# Antibody replacements against a methylated-DNA–protein-cysteine methyltransferase

The target is the methylated-DNA–protein-cysteine methyltransferase of an Ignavibacteria bacterium.

Target sequence: MIVNSLTHFVRTIHTPIGVLRIACTEQHIVSLDWNVVSPDEGASHHPLLLQAEHQLLEYIDGTRWAFDLPLEPKGTEFQKKVWTELVNIPAGETRTYTDIAVKVGGREKTRAVGTAIGQNPILIFIPCHRVIGRDGKLTGYAGGLHHKRWLLQHEDPMFH

Starting antibody Fv, numbered sequentially along each chain: VH: QVQLVQSGAEVKKPGASVKVSCKASGYTSTRYFMHWVRQAPGQRLEWMGDINLDSGYTGYNQKFKGRVTITRDTSASTAYMELSSLRSEDTAVYYCARRDTPRSISWGQGTLVTVSS VL: DIVMTQSPLSLPVTPGEPASISCRSRQSLDDEEGYYLFAWYLQKPGQSPQLLIYKVSNRASGVPDRFSGSGSGTDFTLKISRVEAEDVGVYYCFQVYGEIRTFGGGTKLEIK

Structure prediction before any mutation:
């Protein structure tokens, strides 16, 4: 069933890493991405969006490393299982796609896990950027590889 | 500012183990990693591994995997590096290091470990 | 396995003159699909190392603007526009590729 578009509140957030679009329902964040058509396309002051913006800016500034926000990404039961595991990866840590697959049903699900990770609707807050290939390859990111690299560099525990 | 104070110098025989401690003071955040780096006399710096002080998650340089164990005690704000099966070439100064601010890193004073028969 | 080569190994400099230190990596750090970082450290005589430059070109806290970093791919450079006596020590490049973290061999800067 398509959720009524009038039940979503939308805000555009201006940050040093670009302009982001965030949306919520009355109770939950449902999306965060760089898919902004116009810098002024969302101006909601819904308390949840303001809270999310505040936490996002603290993260970018380096004073916050974990989010305390109610998230409700839309997807299949398998996708939600994968995304729940991603939320548990702390900043500065990474996992392989196989690491996640073992937790959600076994090594044979590695390709399906990769697809689910790529379909994450709430970038950064669901930290899919923290999943990388075994050889250190970034492989993919819904927000673009340059953003994935920035986020990983920002979180890197070693010497920066 | 965070200060990192390491345990004192040690003299060990080949085949023994050493455990070096690194205590953080002045700031007790558990969100930062503690790193271990060594420097043999006249040689380059060499990264050994790290630990997330909050989660206990570790990463190791493959060169030392199997001989190095990094642990922490969150109640004491202390990390430990244990190196086993010591050899003479393990004689080095061992440093801990931790991100102090987004643009700075604090280093311990170093611990000399001498391995000799 | 990442190999890094620094040059020169020893760098005597007249005070007030510029200095340039090179670091070359076998692994390219401009692979659009790879995770990488590059940094410079200074170890002054008798001291622990200190961060100078992170993310190739950003000066760490408290580092004078006479220090600058640049480079891409396999070739990186640290420059000091006017060497001062306090700059003596050993300079190390540092890189991350994937989970591999490697220091260069070092360049000893001395006042001649």
């Amino acid at each position: 069933m398509i959720v009524n578009s009038l039940t979503h509140f939308v805000r555009t957030i201006h940050t040093p890493i670009g302009v982001l679009r965030i949306a919520c329902t009355e109770q939950h964040i449902v999306s965060l991405d760089w898919n902004v058509v116009s810098p002024d396309e969302g101006a909601s002051h819904h308390p949840l969006l303001l809270q999310a913006e505040h936490q996002l800016l603290e993260y970018i500034d380096g004073t916050r490393w974990a989010f305390d926000l109610p998230l409700e990404p839309k997807g299949t039961e398998f996708q939600k299982k994968v995304w729940t595991e991603l939320v548990n990866i702390p900043a500065g840590e990474t996992r392989t796609y196989t690491d996640i697959a073992v937790k959600v049903g076994g090594r044979e699900k590695t390709r399906a896990v990769g697809t689910a990770i790529g379909q994450n609707p709430i970038l950064i807050f669901i930290p899919c950027h923290r999943v990388i290939g075994r050889d250190g390859k970034l492989t993919g990111y819904a927000g673009g590889l340059h953003h994935k690299r920035w986020l990983l560099q920002h979180e890197d525990p070693m010497f920066h | 500012q965070v200060q990192l104070v390491q345990s004192g110098a040690e003299v060990k025989k080949p085949g023994a183990s050493v455990k070096v401690s690194c205590k953080a003071s002045g700031y007790t955040s558990t969100r930062y990693f503690m790193h271990w780096v060594r420097q043999a006399p006249g040689q380059r710096l060499e990264w050994m591994g790290d630990i997330n002080l909050d989660s206990g998650y570790t990463g190791y340089n493959q060169k030392f995997k199997g001989r190095v164990t990094i642990t922490r005690d969150t109640s004491a704000s202390t990390a430990y590096m244990e190196l086993s099966s010591l050899r003479s070439e393990d004689t080095a100064v061992y440093y801990c290091a931790r991100r102090d601010t987004p643009r700075s890193i604090s280093w311990g004073q170093g611990t000399l470990v001498t391995v000799s028969s | 396995d990442i190999v890094m080569t620094q040059s020169p190994l020893s760098l005597p400099v007249t005070p007030g003159e510029p200095a340039s230190i090179s670091c070359r990596s076998r692994q390219s750090l401009d692979d659009e699909e790879g995770y990488y970082l590059f940094a410079w450290y200074l170890q002054k005589p008798g001291q622990s190392p200190q961060l100078l430059i992170y993310k190739v070109s950003n000066r760490a806290s408290g580092v004078p603007d006479r220090f600058s970093g640049s480079g891409s791919g396999t070739d990186f450079t640290l420059k000091i526009s006017r060497v001062e006596a306090e700059d003596v020590g050993v300079y190390y490049c540092f890189q991350v590729y994937g989970e591999i973290r490697t220091f260069g061999g070092g360049t000893k800067l001395e006042i001649k």

All structures and effects on binding described here are computed, not measured.

## Heavy Y57→D

Heavy Y57, in CDR-H2, lies against target E93 and R95 and hydrogen-bonds to the T94 backbone. With aspartate there, the variant ranks far lower than the starting design, which remains the running best. No reliable pose emerges, but losing the ring and bringing a negative charge near target E93 probably both hurt.

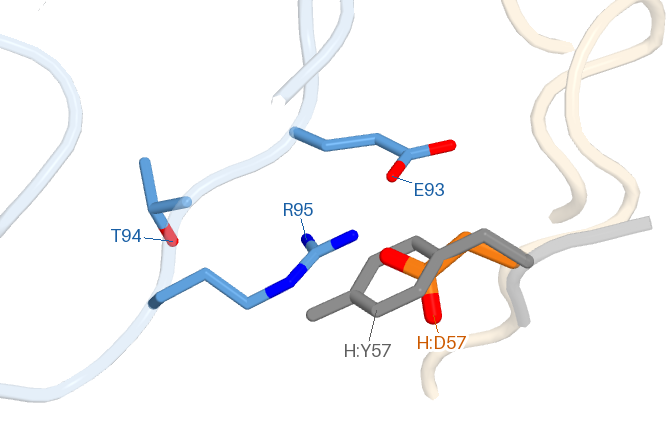
Heavy Y57→D laid onto the earlier pose, with the old side chain gray, the new one orange and target E93, T94 and R95 blue. Dashes in these pictures mark polar contacts in a single prediction; only those that persist from model to model count as bonds in the text.

## Heavy R99→Q / light G34→Y

Heavy R99, in CDR-H3, rests on target H160 and bonds to its backbone, while light G34, in CDR-L1, offers only a backbone hydrogen bond to target R149. The pair scores above the start and becomes the running best.

Light Y34 keeps that bond and covers target D135, G136 and K137. Heavy Q99 only grazes target P157 and H160, and light D31 loses its salt bridge to target K137. The added aromatic surface plausibly outweighs these losses, though neither replacement is tested alone.

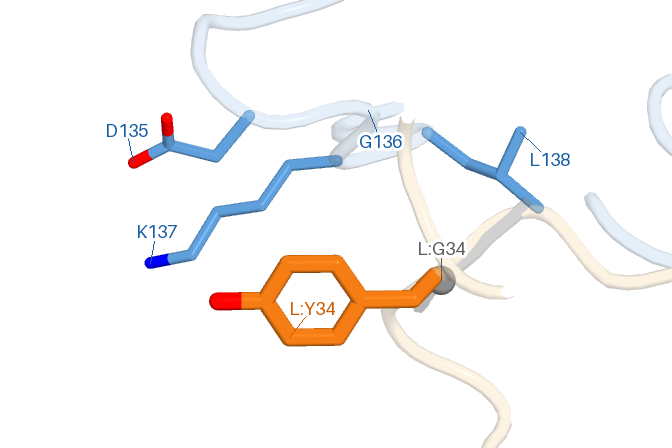
Light G34→Y beside target D135, G136, K137 and L138.

## Light E33→M

Light E33 pairs backbone to backbone with target L138. Methionine is disfavored by the calculation and is dropped. The antibody adopts a different pose, with light M33 against target I17 and W150 and its backbone bonded to P16 and W150. A hydrophobic side chain may draw the loop toward another patch at the expense of the original fit.

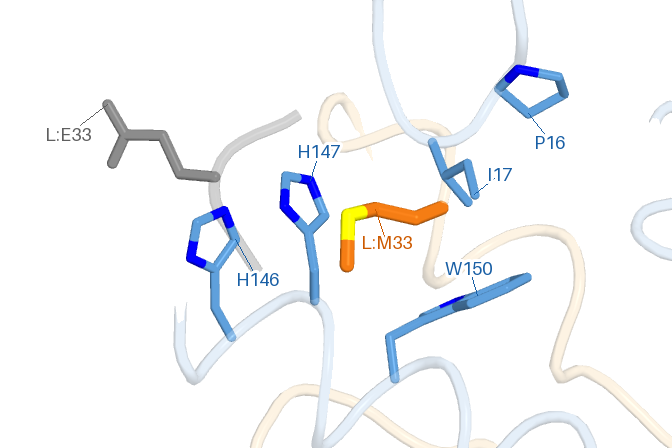
Light E33→M near target P16, I17 and W150, with the old binder laid onto the new pose.

## Heavy S55→K / heavy R98→F

Heavy S55 hydrogen-bonds to target E93, whereas heavy R98, in CDR-H3, has no persistent target contact. This variant scores far below the running best and cannot be placed with confidence. Lysine may be too long to replace the serine's bond despite its complementary charge, or phenylalanine may disturb the base of CDR-H3.

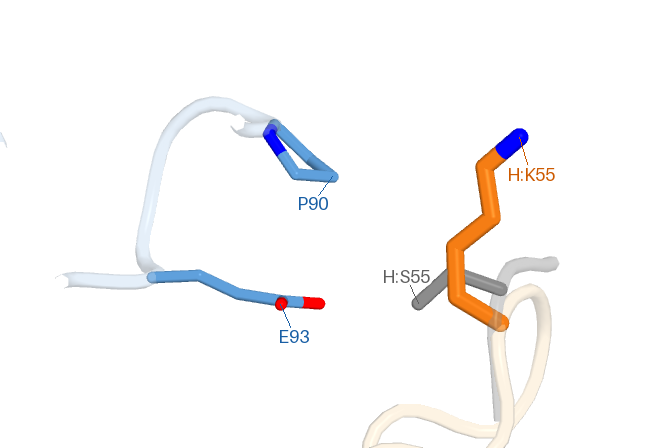
Heavy S55→K with target P90 and E93.

## Light A39→I / light R101→M

Light A39 just brushes target F159, and light R101, in CDR-L3, forms a salt bridge with target D156. Replacing both is predicted to be severely damaging. The pose is uncertain, but methionine cannot balance the aspartate's charge, and isoleucine may crowd a space suited to alanine.

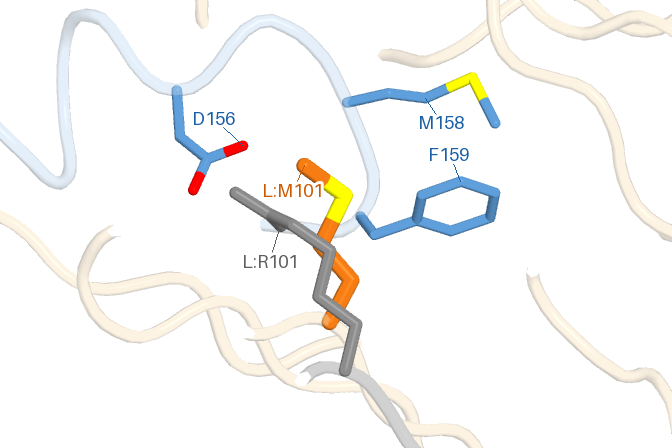
Light R101→M laid onto the earlier pose, near target D156, M158 and F159.

## Heavy H35→M / light F38→N

Heavy H35, in CDR-H1, sits against target P157 and M158; light F38 makes no lasting contact. The calculation strongly disfavors the combination and finds no dependable pose. Flexible methionine may fit the proline less well than a flat ring does, and asparagine may deprive CDR-L1 of internal support.

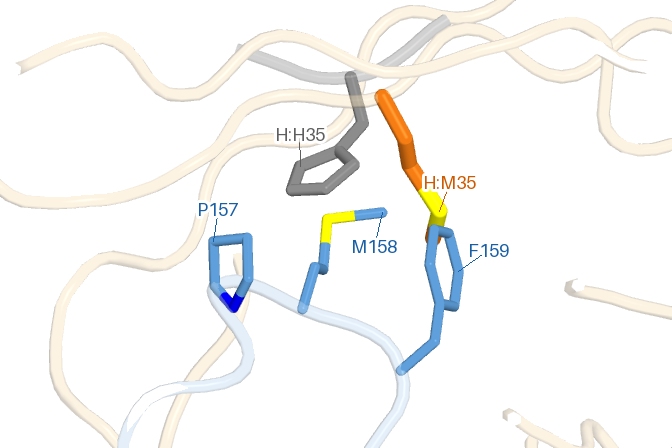
Heavy H35→M laid onto the earlier pose, beside target P157, M158 and F159.

## Light A39→I / light K55→L

Light A39 lies at the edge of target F159, and light K55, in CDR-L2, leans on target Q153. The variant ranks much lower than the running best. Light I39 now meets target M158 and light L55 still reaches Q153, so the contacts do not explain the drop. Both variants containing light I39 fare badly, which casts suspicion on it without isolating it.

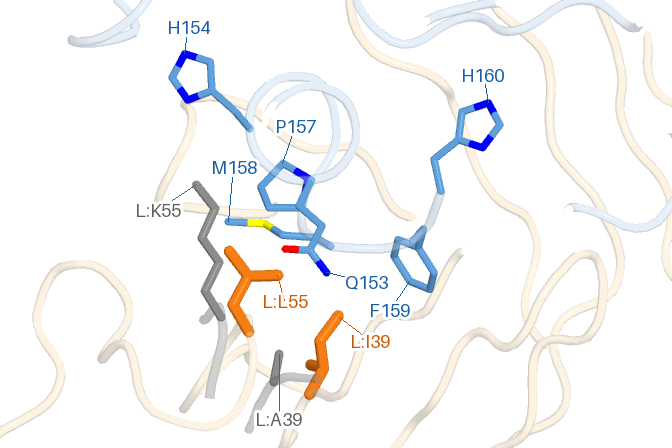
Light A39→I / light K55→L with target Q153, M158 and F159.

## Heavy S55→A / light Y36→F

Heavy S55 bonds to target E93, while light Y36 contacts target R149 and bonds through its backbone to Q153. Each replacement removes just a hydroxyl. Together they score far below the running best, with no trustworthy pose. Loss of the serine's bond is a plausible cause shared with the heavy S55→K variant, although each includes a second change.

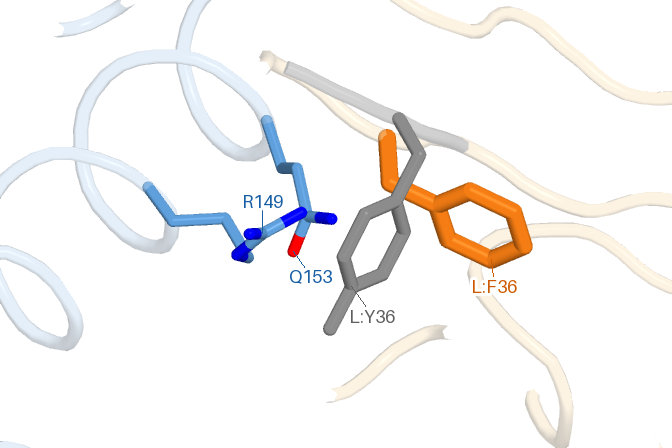
Light Y36→F beside target R149 and Q153.

## Heavy F33→L / light L37→V

Heavy F33 spans target G92, E93 and P157, and light L37 nestles against target Q153, D156 and F159. Shrinking both is predicted to be highly damaging.

The pose shifts, leaving heavy L33 with only target E93 and light V37 scarcely reaching D156. Heavy I105 gains target F159, but heavy H35 loses P157, and heavy S55 and Y57 lose E93. The smaller side chains seem unable to hold their neighbors in register.

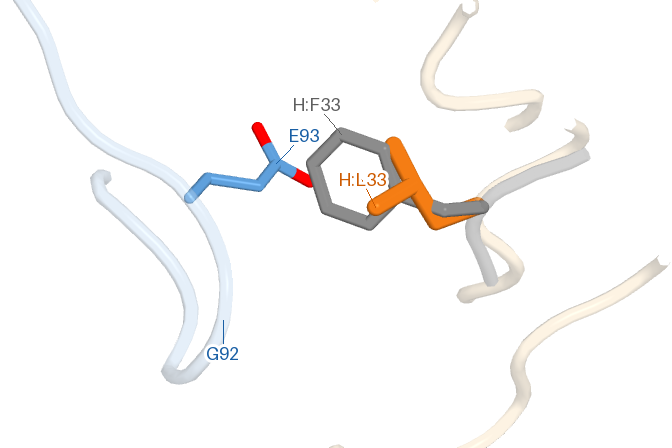
Heavy F33→L near target G92 and E93, with the old binder laid onto the new pose.

## Heavy F33→W / heavy Y57→R

Between them, these two heavy-chain rings cover target G92 through R95, along with P157. The variant ranks far lower than the running best. Heavy W33 touches target E93 and H160, and both it and heavy H35 are out of contact with P157. Heavy R57 forms a salt bridge with target D99 but lies close to target R95. Charge repulsion and an oversized ring could each contribute.

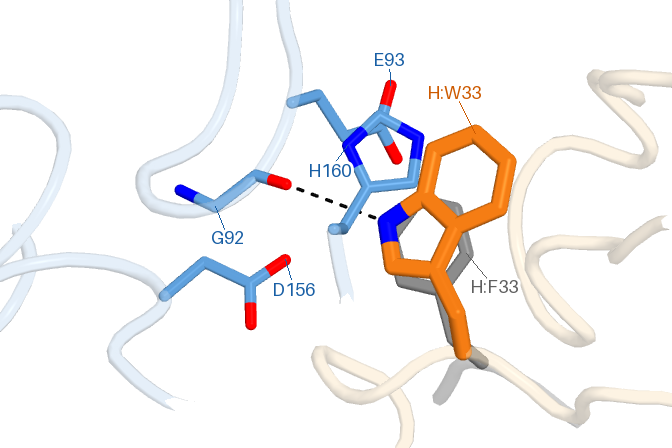
Heavy F33→W near target G92, E93, D156 and H160, with the old binder laid onto the new pose.

## Heavy M34→I / light E99→N

Heavy M34 has no regular target contact, while light E99, in CDR-L3, touches target D135, another acid. The calculation favors this pair, and both replacements join the running best. Light N99 stays against D135 and adds a bond between their backbones; heavy I34 remains out of contact. Relief of charge repulsion is the likeliest reading, though an indirect effect of the isoleucine cannot be excluded.

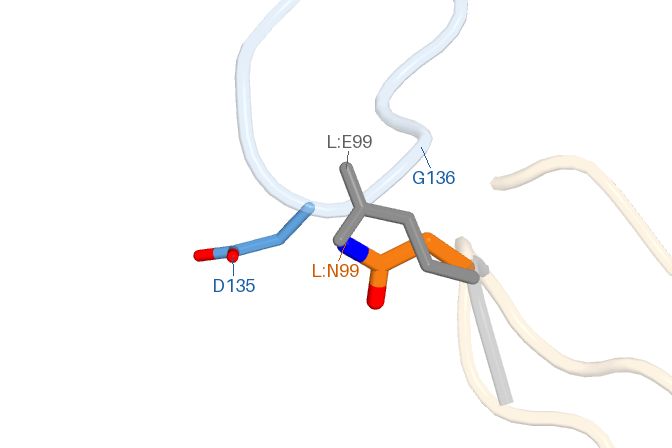
Light E99→N beside target D135 and G136.

## Light F38→L

Light F38 belongs to CDR-L1 but does not itself engage the target. Leucine scores below the running best. It makes no contact either, yet light D31 loses its backbone bond to target R149, light Y34 leaves D135, and light Y35 loses its backbone bond to G136. The ring probably helps shape the loop.

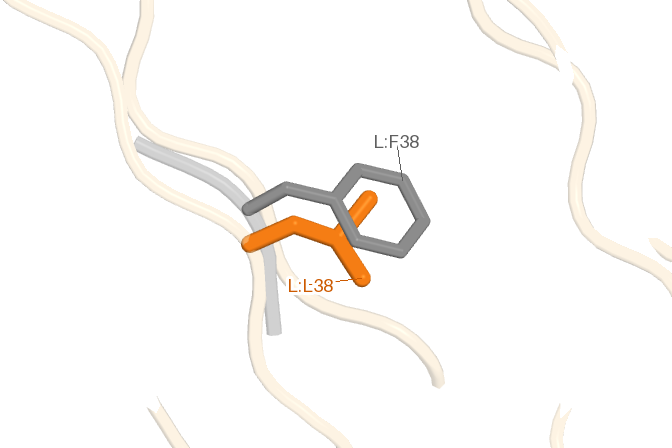
Light F38→L, with no target residue close enough to draw.

## Light F38→L / light V56→T

The same leucine now comes with a threonine in CDR-L2, and neither original residue has a stable target contact. This variant also ranks lower. Both new side chains stay off the target, although heavy Q99 gains a bond to the target H160 backbone. The threonine apparently does not make up for the missing ring.

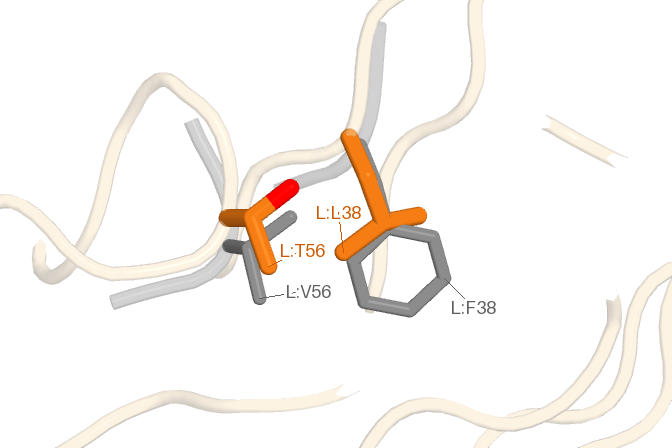
Light F38→L / light V56→T, with no target residue nearby.

## Heavy L53→P

Heavy L53 sits in CDR-H2 without consistently touching the target. Proline is predicted to be damaging. It makes no contact either, so the interface offers no explanation; its constrained backbone might strain the loop that presents heavy N52 and S55 to target E93.

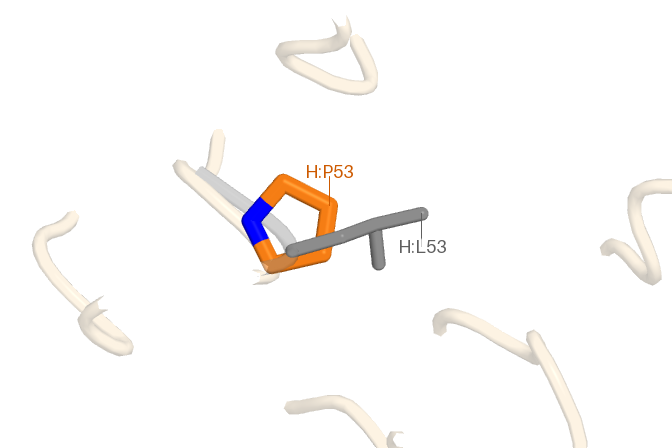
Heavy L53→P, with no target residue in range.

## Heavy R103→K / light F38→L

Neither heavy R103, in CDR-H3, nor light F38 holds a steady contact with the target. Replacing them is disfavored by the calculation. Light V96 picks up target F159, but light Y34 again loses D135 and light Y35 its bond to G136. These losses echo light F38→L alone, so the leucine may be explanation enough.

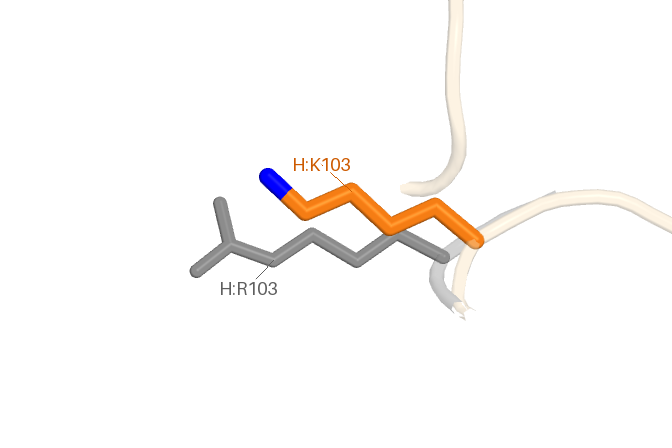
Heavy R103→K, with no target residue near enough to show.

## Light Y35→K

Light Y35 lies along target L152 and Q153, hydrogen-bonds to D156 and pairs with the G136 backbone. Lysine is predicted to be advantageous and is carried into the running best.

Light K35 retains the contacts with L152 and Q153 and forms a salt bridge with D156. Light L29 and E32 gain contacts with target R149 as light Y36 loses its own, and light Y34 and N99 no longer rest on target D135. Lysine likely suits the site because its aliphatic stem follows the helix while its charge reaches the aspartate.

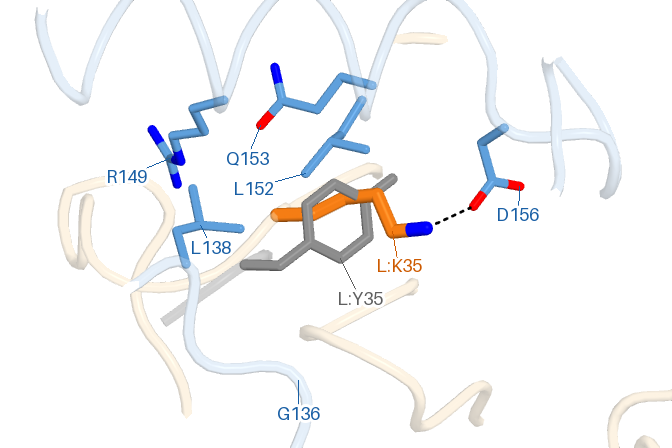
Light Y35→K among target G136, R149, L152, Q153 and D156.

## Light L37→A

Light L37 fits against target Q153 and D156. Alanine ranks lower than the running best and is not kept. It no longer reaches the target, heavy H35 loses target P157 and M158, and heavy Q99 moves from H160 to P157. Heavy I105 and light L51 gain target M158, apparently without compensating. The leucine's bulk seems to help seat the target's C-terminal segment.

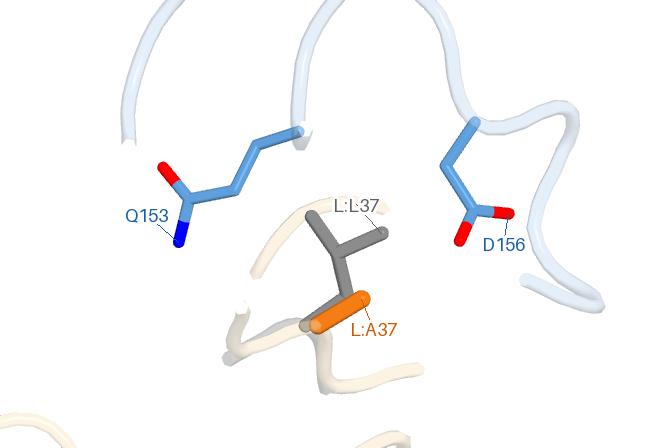
Light L37→A beside target Q153 and D156.

## Heavy M34→I / heavy R99→Q / light G34→Y / light Y35→K / light E99→N

The best design overall combines these five replacements. It scores far above the start, and its interface is predicted with confidence.

Final sequence: VH: QVQLVQSGAEVKKPGASVKVSCKASGYTSTRYFIHWVRQAPGQRLEWMGDINLDSGYTGYNQKFKGRVTITRDTSASTAYMELSSLRSEDTAVYYCARQDTPRSISWGQGTLVTVSS VL: DIVMTQSPLSLPVTPGEPASISCRSRQSLDDEEYKYLFAWYLQKPGQSPQLLIYKVSNRASGVPDRFSGSGSGTDFTLKISRVEAEDVGVYYCFQVYGNIRTFGGGTKLEIK

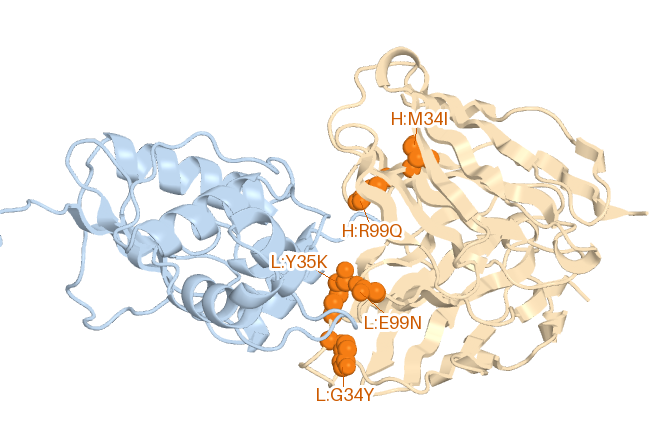
The final complex, with the target pale blue, the binder pale orange and side chains that differ from the start as orange spheres.

## What this target wants from a binder

Along target G92 to R95, the predictions favor the aromatic rings of heavy F33 and Y57, with short hydrogen-bond donors, heavy N52 and S55, facing E93. At target D156 they favor positive charge, supplied by light K35 and R101. Light L37 adds hydrophobic bulk alongside, while the rings of heavy H35 and light F94 cover target P157 to F159.

Near target D135 to K137, the preferred design has an aromatic light Y34 and a neutral light N99, though each arrives with a heavy-chain replacement. CDR-L1 also holds target L138, R149 and Q153 through its backbone, which may be why light F38 is best retained.

The calculations disfavor an acid at heavy 57, proline at heavy 53, methionine at light 33 and smaller side chains at light 37 or 38. On evidence from paired replacements only, they also argue against resizing heavy F33, enlarging light A39, or giving up heavy H35, heavy S55 or light R101.